# Nanobody design against a DUF3310 domain-containing protein

Target sequence, DUF3310 domain-containing protein: MTQHNDIVNHPAHYTSCKSGIECIEIAELLPFCLGNCYKYLHRAGLKGDKLTDLKKSLWYARRAYLNDEKLPEKARVRILEVATHQDSQKRDILTQLAQKPIGAFYIYLKSYVSKYEHQ

Starting nanobody, numbered sequentially rather than by an antibody scheme: QVQLQESGGGLVQAGGSLRLSCAASGSISSSKFMGWYRQAPGKEREFVATIVSYGITLYADSVKGRFTISRDNAKNTVYLQMNSLKPEDTAVYYCAVSALLSRMYGGDAEYWGQGTQVTVSS

Here is the predicted structure of the unmutated complex.
């Protein structure tokens, strides 16, 4: 009963965070492209192919920059809180998303994805 | 239970510097946020800065670039280096601790110090 409710309403790949903050609680505060960028960064390594998720997040980061999307202060605070509960790699990525201008974040993420792919 | 003791407040001329310290007694997990708030007479308490680990900090826009927060985890002590001080920085400065960044940022910290007065003369 509890696991089935969690599968539908709180699937593990969007709720598995020690902070207690679900992916949707951050994504719903964000404009469309930033929200999808965050979703795929959160999901990477939890469901499906990690490289594919990283590439999707990178694609949305570029679109967020091109659309001049803005990161709301409430979302920034929640992203930083989630970041403090992650391993060092995801923590660094999420911290940069929260604190860098989107163009600088895109350049950072592009470099990270390229390095990960050549592993 | 955690008790917080601030120090380093005082009177300084505009443009000057002060360094505040806050020592925590008792056990504080490295995952807890330590930070600073301030309250000027007749105003609401205002978030200043917080730190949870060596690489993650958050600053209020009004102090960004002038104030630096740091933490010595071995001593359970947080520091606030305040440079380029302005009369508007005059306030009682409170040390705070919270398990959640949202509570620290939102003014609902778990533990508070007694405060230390900072006065910046023009």
């Amino acid at each position: 009963m509890t696991q089935h409710n969690d599968i539908v309403n709180h699937p593990a790949h969007y709720t598995s965070c020690k902070s207690g903050i679900e992916c949707i609680e951050i994504a719903e505060l964000l404009p469309f492209c930033l929200g999808n960028c965050y979703k795929y960064l959160h999901r990477a390594g939890l469901k499906g192919d990690k490289l594919t998720d990283l590439k999707k997040s990178l694609w949305y980061a570029r679109r967020a920059y091109l659309n001049d999307e803005k990161l709301p202060e409430k979302a920034r605070v929640r992203i930083l809180e989630v970041a403090t509960h992650q391993d060092s790699q995801k923590r660094d990525i999420l911290t940069q998303l929260a604190q860098k201008p989107i163009g600088a974040f895109y350049i950072y993420l592009k470099s990270y994805v390229s390095k990960y792919e050549h592993q | 239970q955690v008790q917080l003791q601030e120090s380093g407040g005082g009177l300084v001329q505009a443009g000057g510097s002060l360094r505040l310290s806050c020592a925590a007694s008792g056990s504080i997990s490295s995952s807890k946020f330590m930070g600073w708030y301030r309250q000027a007479p007749g105003k609401e308490r205002e978030f200043v800065a917080t730190i949870v680990s060596y690489g993650i900090t958050l600053y209020a826009d009004s102090v960004k670039g002038r104030f630096t927060i740091s933490r010595d985890n071995a001593k359970n002590t947080v520091y606030l280096q305040m440079n380029s001080l302005k009369p508007e920085d005059t306030a009682v400065y409170y040390c705070a601790v919270s398990a959640l960044l949202s509570r620290m940022y939102g003014g609902d910290a778990e533990y508070w110090g007694q405060g230390t007065q900072v006065t910046v003369s023009s």

All structures and binding effects here were predicted rather than measured, so they may be mistaken.

## CDR2 and CDR3 near target E81 and R91

The Y54->T/S102->V candidate was predicted to be a stronger binder than the starting nanobody. In CDR2, Y54 had made no steady contact, whereas the smaller threonine rested against target R91, and nearby binder I56 picked up target A83. In CDR3, valine gave up the serine's side-chain hydrogen bond to target E81 but kept the backbone one, so a hydroxyl appeared dispensable there. Either replacement could have supplied the gain, and both went into the working design.

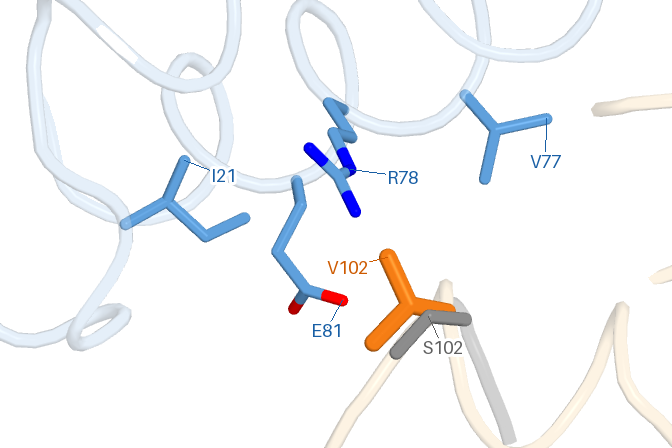
Binder S102->V beside target I21, V77, R78 and E81, with the old side chain in gray, the new one in orange and target residues in blue. These views use one predicted model apiece and draw its polar contacts as dashes; the text goes by what most predictions agree on, which may be fewer bonds.

For L100->S, the prediction was an improvement. This CDR3 leucine had lain against target E81, and serine hydrogen-bonded to it instead. A small hydroxyl is a more natural partner for a carboxylate than a hydrocarbon is, which probably explained the gain. The replacement was kept.

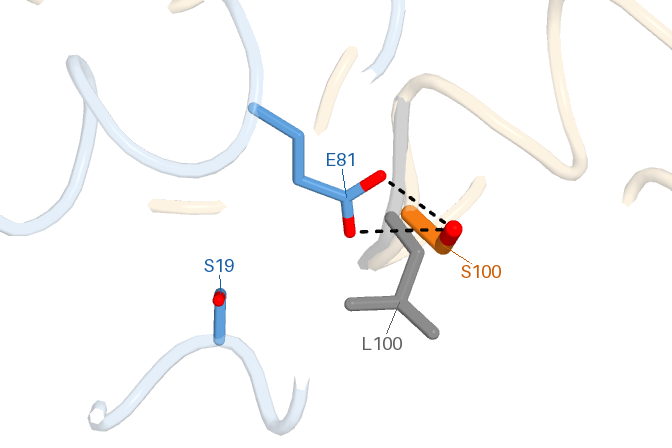
Binder L100->S with target S19 and E81.

Applied to the working design, T57->I/L101->Y was computed to disfavor binding strongly. Binder T57 had made a backbone hydrogen bond to target Q99, while binder L101 had nestled against target V77, L80 and E81, with its own backbone bond to E81. The candidate could not be placed reliably on the target, so its new contacts were unknown. A rigid tyrosine ring may have fitted the leucine's spot poorly, though the isoleucine could also have contributed. Neither was kept.

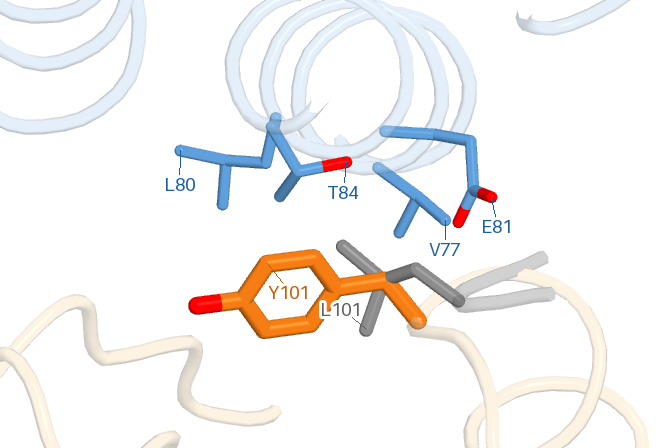
Binder L101->Y with target V77, L80, E81 and T84.

With T54->Y/S98->G, the modelled association was less favorable than for the working design. Binder T54 by then only grazed target R91. The restored tyrosine lay against target T84 and R91 and hydrogen-bonded to the T84 backbone, while binder position 98 made no steady contact as either serine or glycine.

The losses were in CDR3. Although V102 gained contact with target E81, it left target R78, S100 lost its bond to E81, and Y105 stopped packing against target E73. Glycine may have loosened the loop, but its effect was not isolated. The pair was dropped.

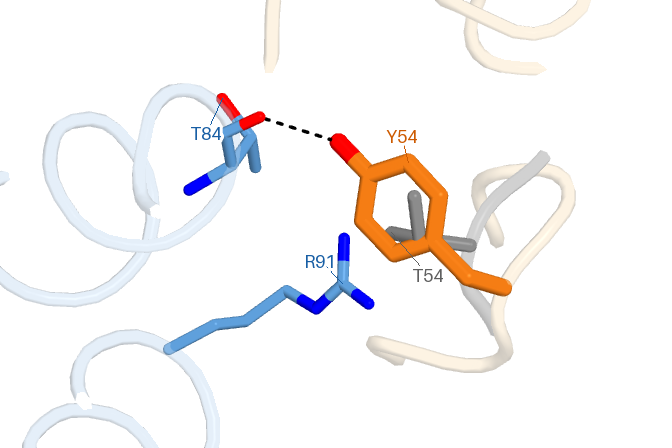
Binder T54->Y with target T84 and R91.

Relative to the working design, T57->R/V102->Y seemed in the predictions to hinder complex formation severely. Both binder positions kept their backbone hydrogen bonds, 57 to target Q99 and 102 to target E81. However, tyrosine did not reproduce the valine's packing against target R78, and binder S100 lost its bond to E81. The ring may have been too large for that site, and arginine brought extra positive charge to a loop facing target R91. The working design stayed unchanged.

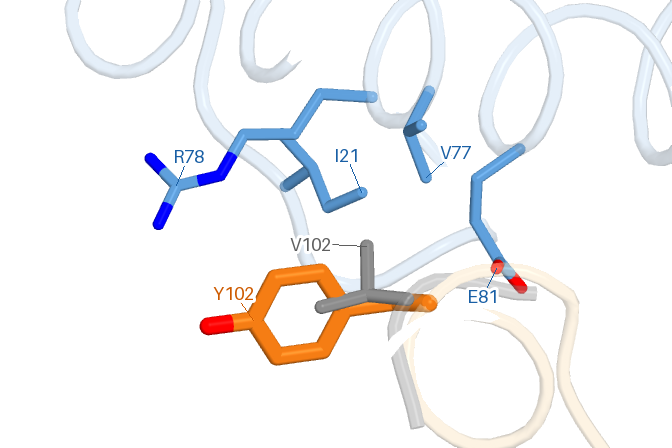
Binder V102->Y with target I21, V77, R78 and E81.

## The patch at target L80 and T84, and the loop margins

The V52->M/S53->P/T54->Y variant was expected to bind more tightly than the working design. Binder V52 had only brushed target T84, but the longer, flexible methionine reached both L80 and T84. Proline also met T84, where serine had made no steady contact, and tyrosine settled against target R91. Binder L58 gained contact with target L80 as well.

Better nonpolar coverage of this patch plausibly outweighed the loss of binder I56's contacts with target A83 and T84 and of binder S100's bond to target E81. All three replacements were carried forward. Tyrosine at 54 had now appeared in both a setback and a gain, so it could not be judged apart from its companions.

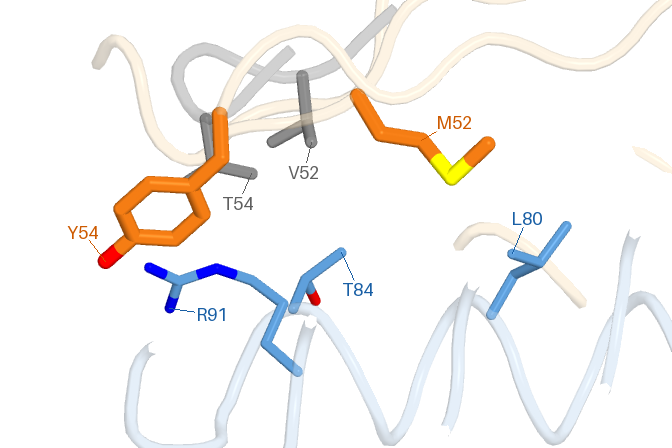
Binder V52->M and T54->Y with target L80, T84 and R91.

S31->F/M104->L came out as a predicted improvement. Neither binder position, 31 in CDR1 or 104 in CDR3, touched the target steadily before or after. The hydrogen bond from binder S100 to target E81 returned, perhaps through a change in loop shape, but the contacts did not reveal how. Both replacements joined the working design.

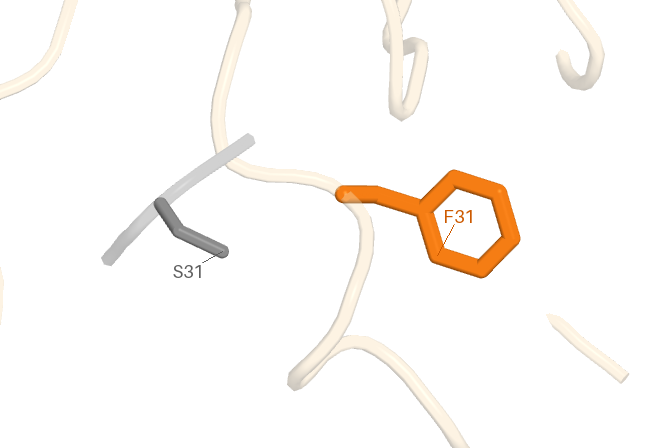
Binder S31->F, with the old binder laid onto the new pose and no target residue close enough to draw.

Introducing M52->L/P53->K/V102->S weakened predicted binding sharply. In the binder, leucine at 52 still met target T84 but no longer L80, and lysine at 53 only skimmed T84. Serine at 102 lost the valine's packing on target R78 and its backbone bond to target E81. Binder Y54 gained contact with T84, but L58 came off target L80 and S100 lost its bond to E81. The grip of both loops appeared to have loosened, and the candidate was set aside.

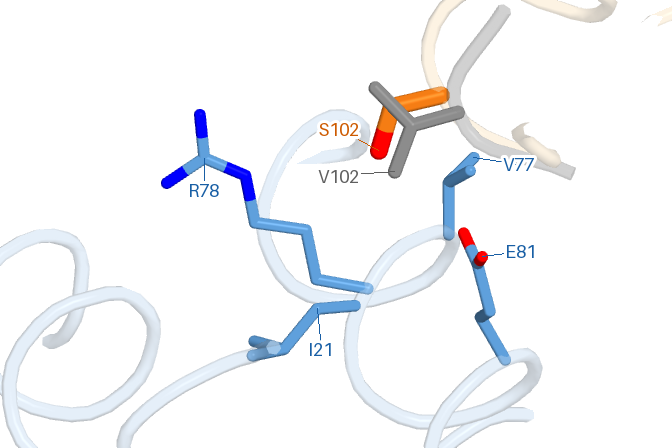
Binder V102->S with target I21, V77, R78 and E81.

For the binder carrying D108->E/A109->P, the computed association was on par with the working design. These CDR3 positions had no steady target contact in either form, and the only loss was binder F33's contact with target E81. A longer acidic side chain and a stiffer backbone were apparently tolerated here, but they offered no clear benefit and were not adopted.

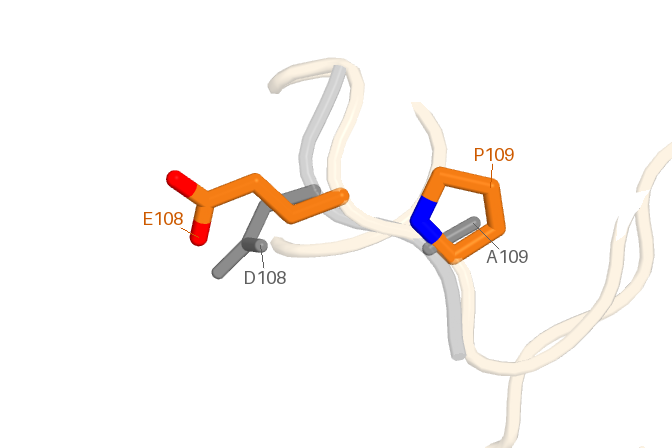
Binder D108->E and A109->P, with no target residue close enough to draw.

## The helical face from target E73 to E81, and the CDR2 flank

Compared with the working design, L58->V/L101->T was predicted to make complex formation much less favorable. The shorter valine at binder position 58 largely lost hold of target L80. Threonine at 101 retained both packing and the backbone bond with target E81, but lost the leucine's contacts with target V77 and L80. Binder Y105 also lost its hydrogen bond to target E73. Shortening both leucines probably left the hydrophobic patch poorly covered, and neither replacement was kept.

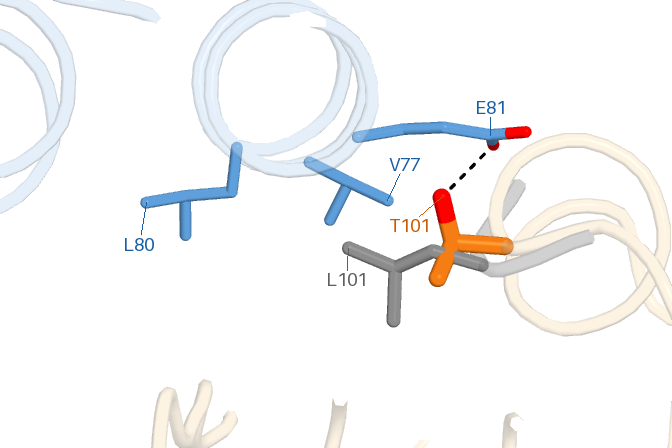
Binder L101->T with target V77, L80 and E81.

The L101->F/Y105->R candidate was modelled as a far weaker binder than the working design. It altered both CDR3 residues that had covered target V77, including the tyrosine that had packed against and hydrogen-bonded to target E73. Arginine might in principle have paired with that glutamate, but no dependable binding arrangement emerged, leaving the cause uncertain. The pair was discarded.

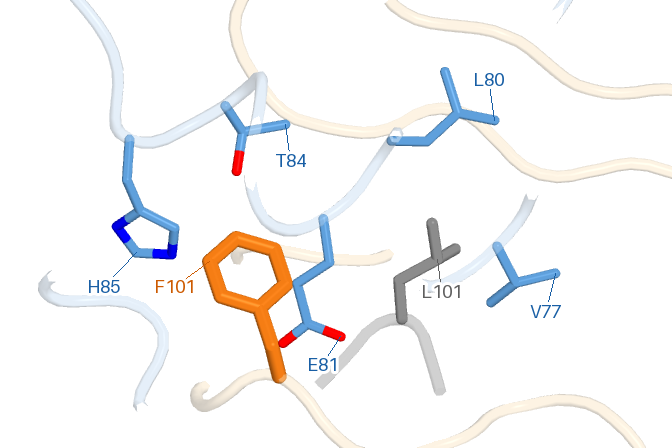
Binder L101->F, laid onto the earlier design's pose, with target V77, L80, E81, T84 and H85.

The predicted result for L101->F/V102->G was a large setback. Phenylalanine at binder position 101 touched target V77 and E81 but missed L80, while glycine left no side chain to meet target R78. Both positions lost their backbone bonds to E81. Binder F33 and S100 also lost their interactions with E81, and binder P53 left target T84. A bulky ring next to a flexible glycine may have unseated the loop. The working design was retained.

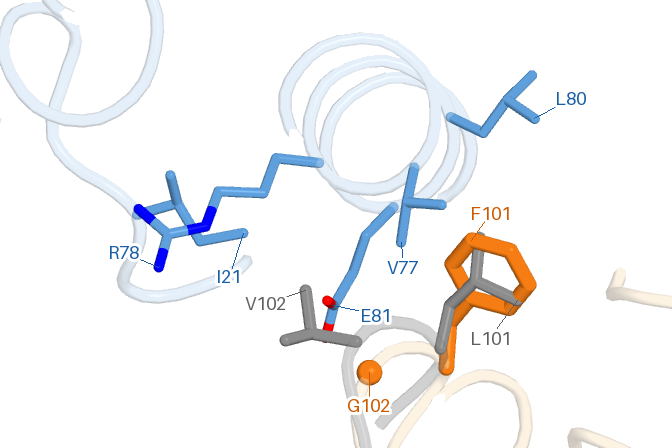
Binder L101->F and V102->G with target I21, V77, R78, L80 and E81.

On the working design, I56->Q/S100->G was expected to impair binding greatly. Binder I56 had leaned on target R91, whose long side chain offers nonpolar surface, and binder S100 had bonded to target E81. The replacements made the first position polar and removed the hydroxyl from the second. The modelled complex was too uncertain to show which mattered, and neither was adopted.

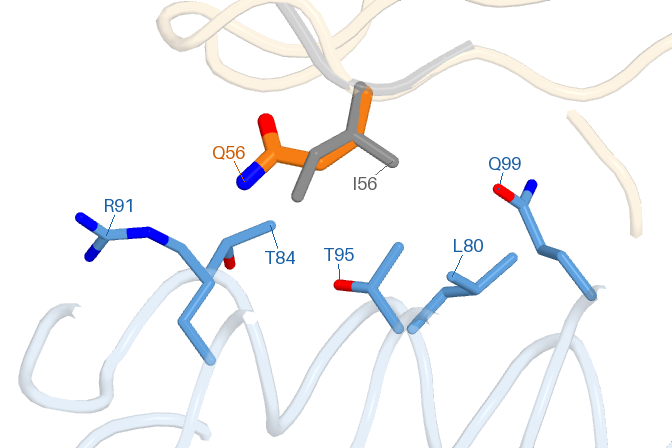
Binder I56->Q, laid onto the earlier design's pose, with target L80, T84, R91, T95 and Q99.

With Y105->W, the predicted association roughly matched that of the working design. Tryptophan lost the tyrosine's hydrogen bond to target E73, but kept the packing on E73 and V77 and extended it to target K74. The broader ring may have made up for the missing bond, suggesting that aromatic coverage mattered more than the hydroxyl itself. Tyrosine stayed in place.

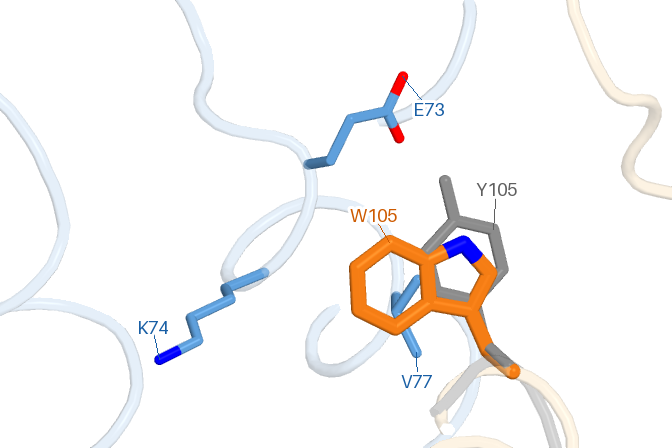
Binder Y105->W with target E73, K74 and V77.

Against the working design, L58->I/S100->Y/L101->W seemed in the model to disfavor complex formation heavily. It changed the branching of a binder residue that had touched target L80, and put large rings where a serine and a leucine had bonded to target E81. Crowding was a plausible cause, but without a trustworthy placement the contacts could not confirm it. None of these replacements was kept.

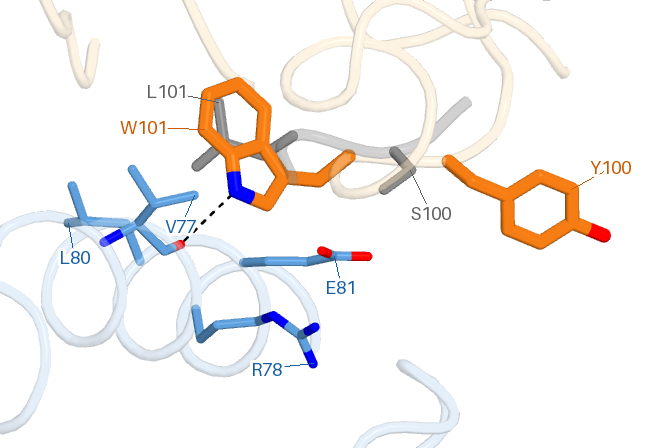
Binder L101->W and S100->Y with target V77, R78, L80 and E81.

## The assembled interface

The best design overall was the one reached with S31->F/M104->L. It differed from the start by S31->F/V52->M/S53->P/L100->S/S102->V/M104->L, with position 54 back at tyrosine. Its interface was modelled with confidence, and its predicted binding was far better than the starting nanobody's.

Its sequence: QVQLQESGGGLVQAGGSLRLSCAASGSISSFKFMGWYRQAPGKEREFVATIMPYGITLYADSVKGRFTISRDNAKNTVYLQMNSLKPEDTAVYYCAVSASLVRLYGGDAEYWGQGTQVTVSS

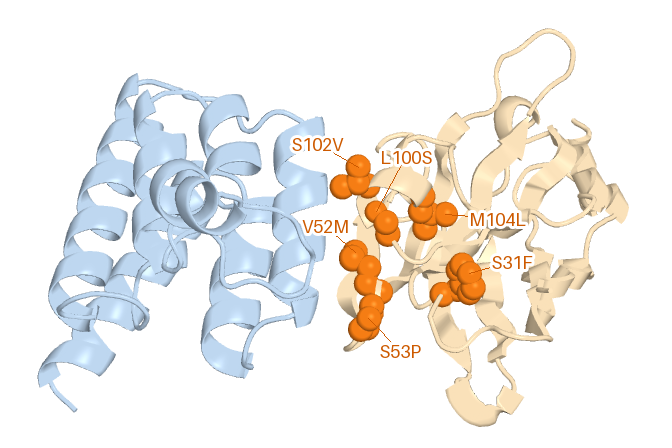
The whole final complex, with the target in pale blue, the binder in pale orange and side chains that differ from the start as orange spheres.

## What this target wants from a binder

The predictions favored a compact CDR3 against the target's helical face. Target E81 was the polar hub, accepting hydrogen bonds from a small hydroxyl at binder position 100 and from the backbone at 101 and 102, with binder F33 alongside. Leucine at 101 covered target V77 and L80, a small branched valine at 102 met target R78, and either tyrosine or tryptophan at 105 covered target E73 and V77.

In CDR2, the predictions favored nonpolar side chains with enough reach: M52 and L58 on target L80, M52 and P53 on target T84, and Y54 and I56 along target R91. Binder T57 added a backbone bond to target Q99.

The changes to avoid, by these predictions, were aromatic rings or threonine at binder position 101, moving away from valine at 102, glycine or tyrosine at 100, arginine at 105, and disturbing the favored side chains at 52, 53 and 56 to 58. Each was tested only alongside other replacements, so these warnings were firmer for the combinations than for any single residue.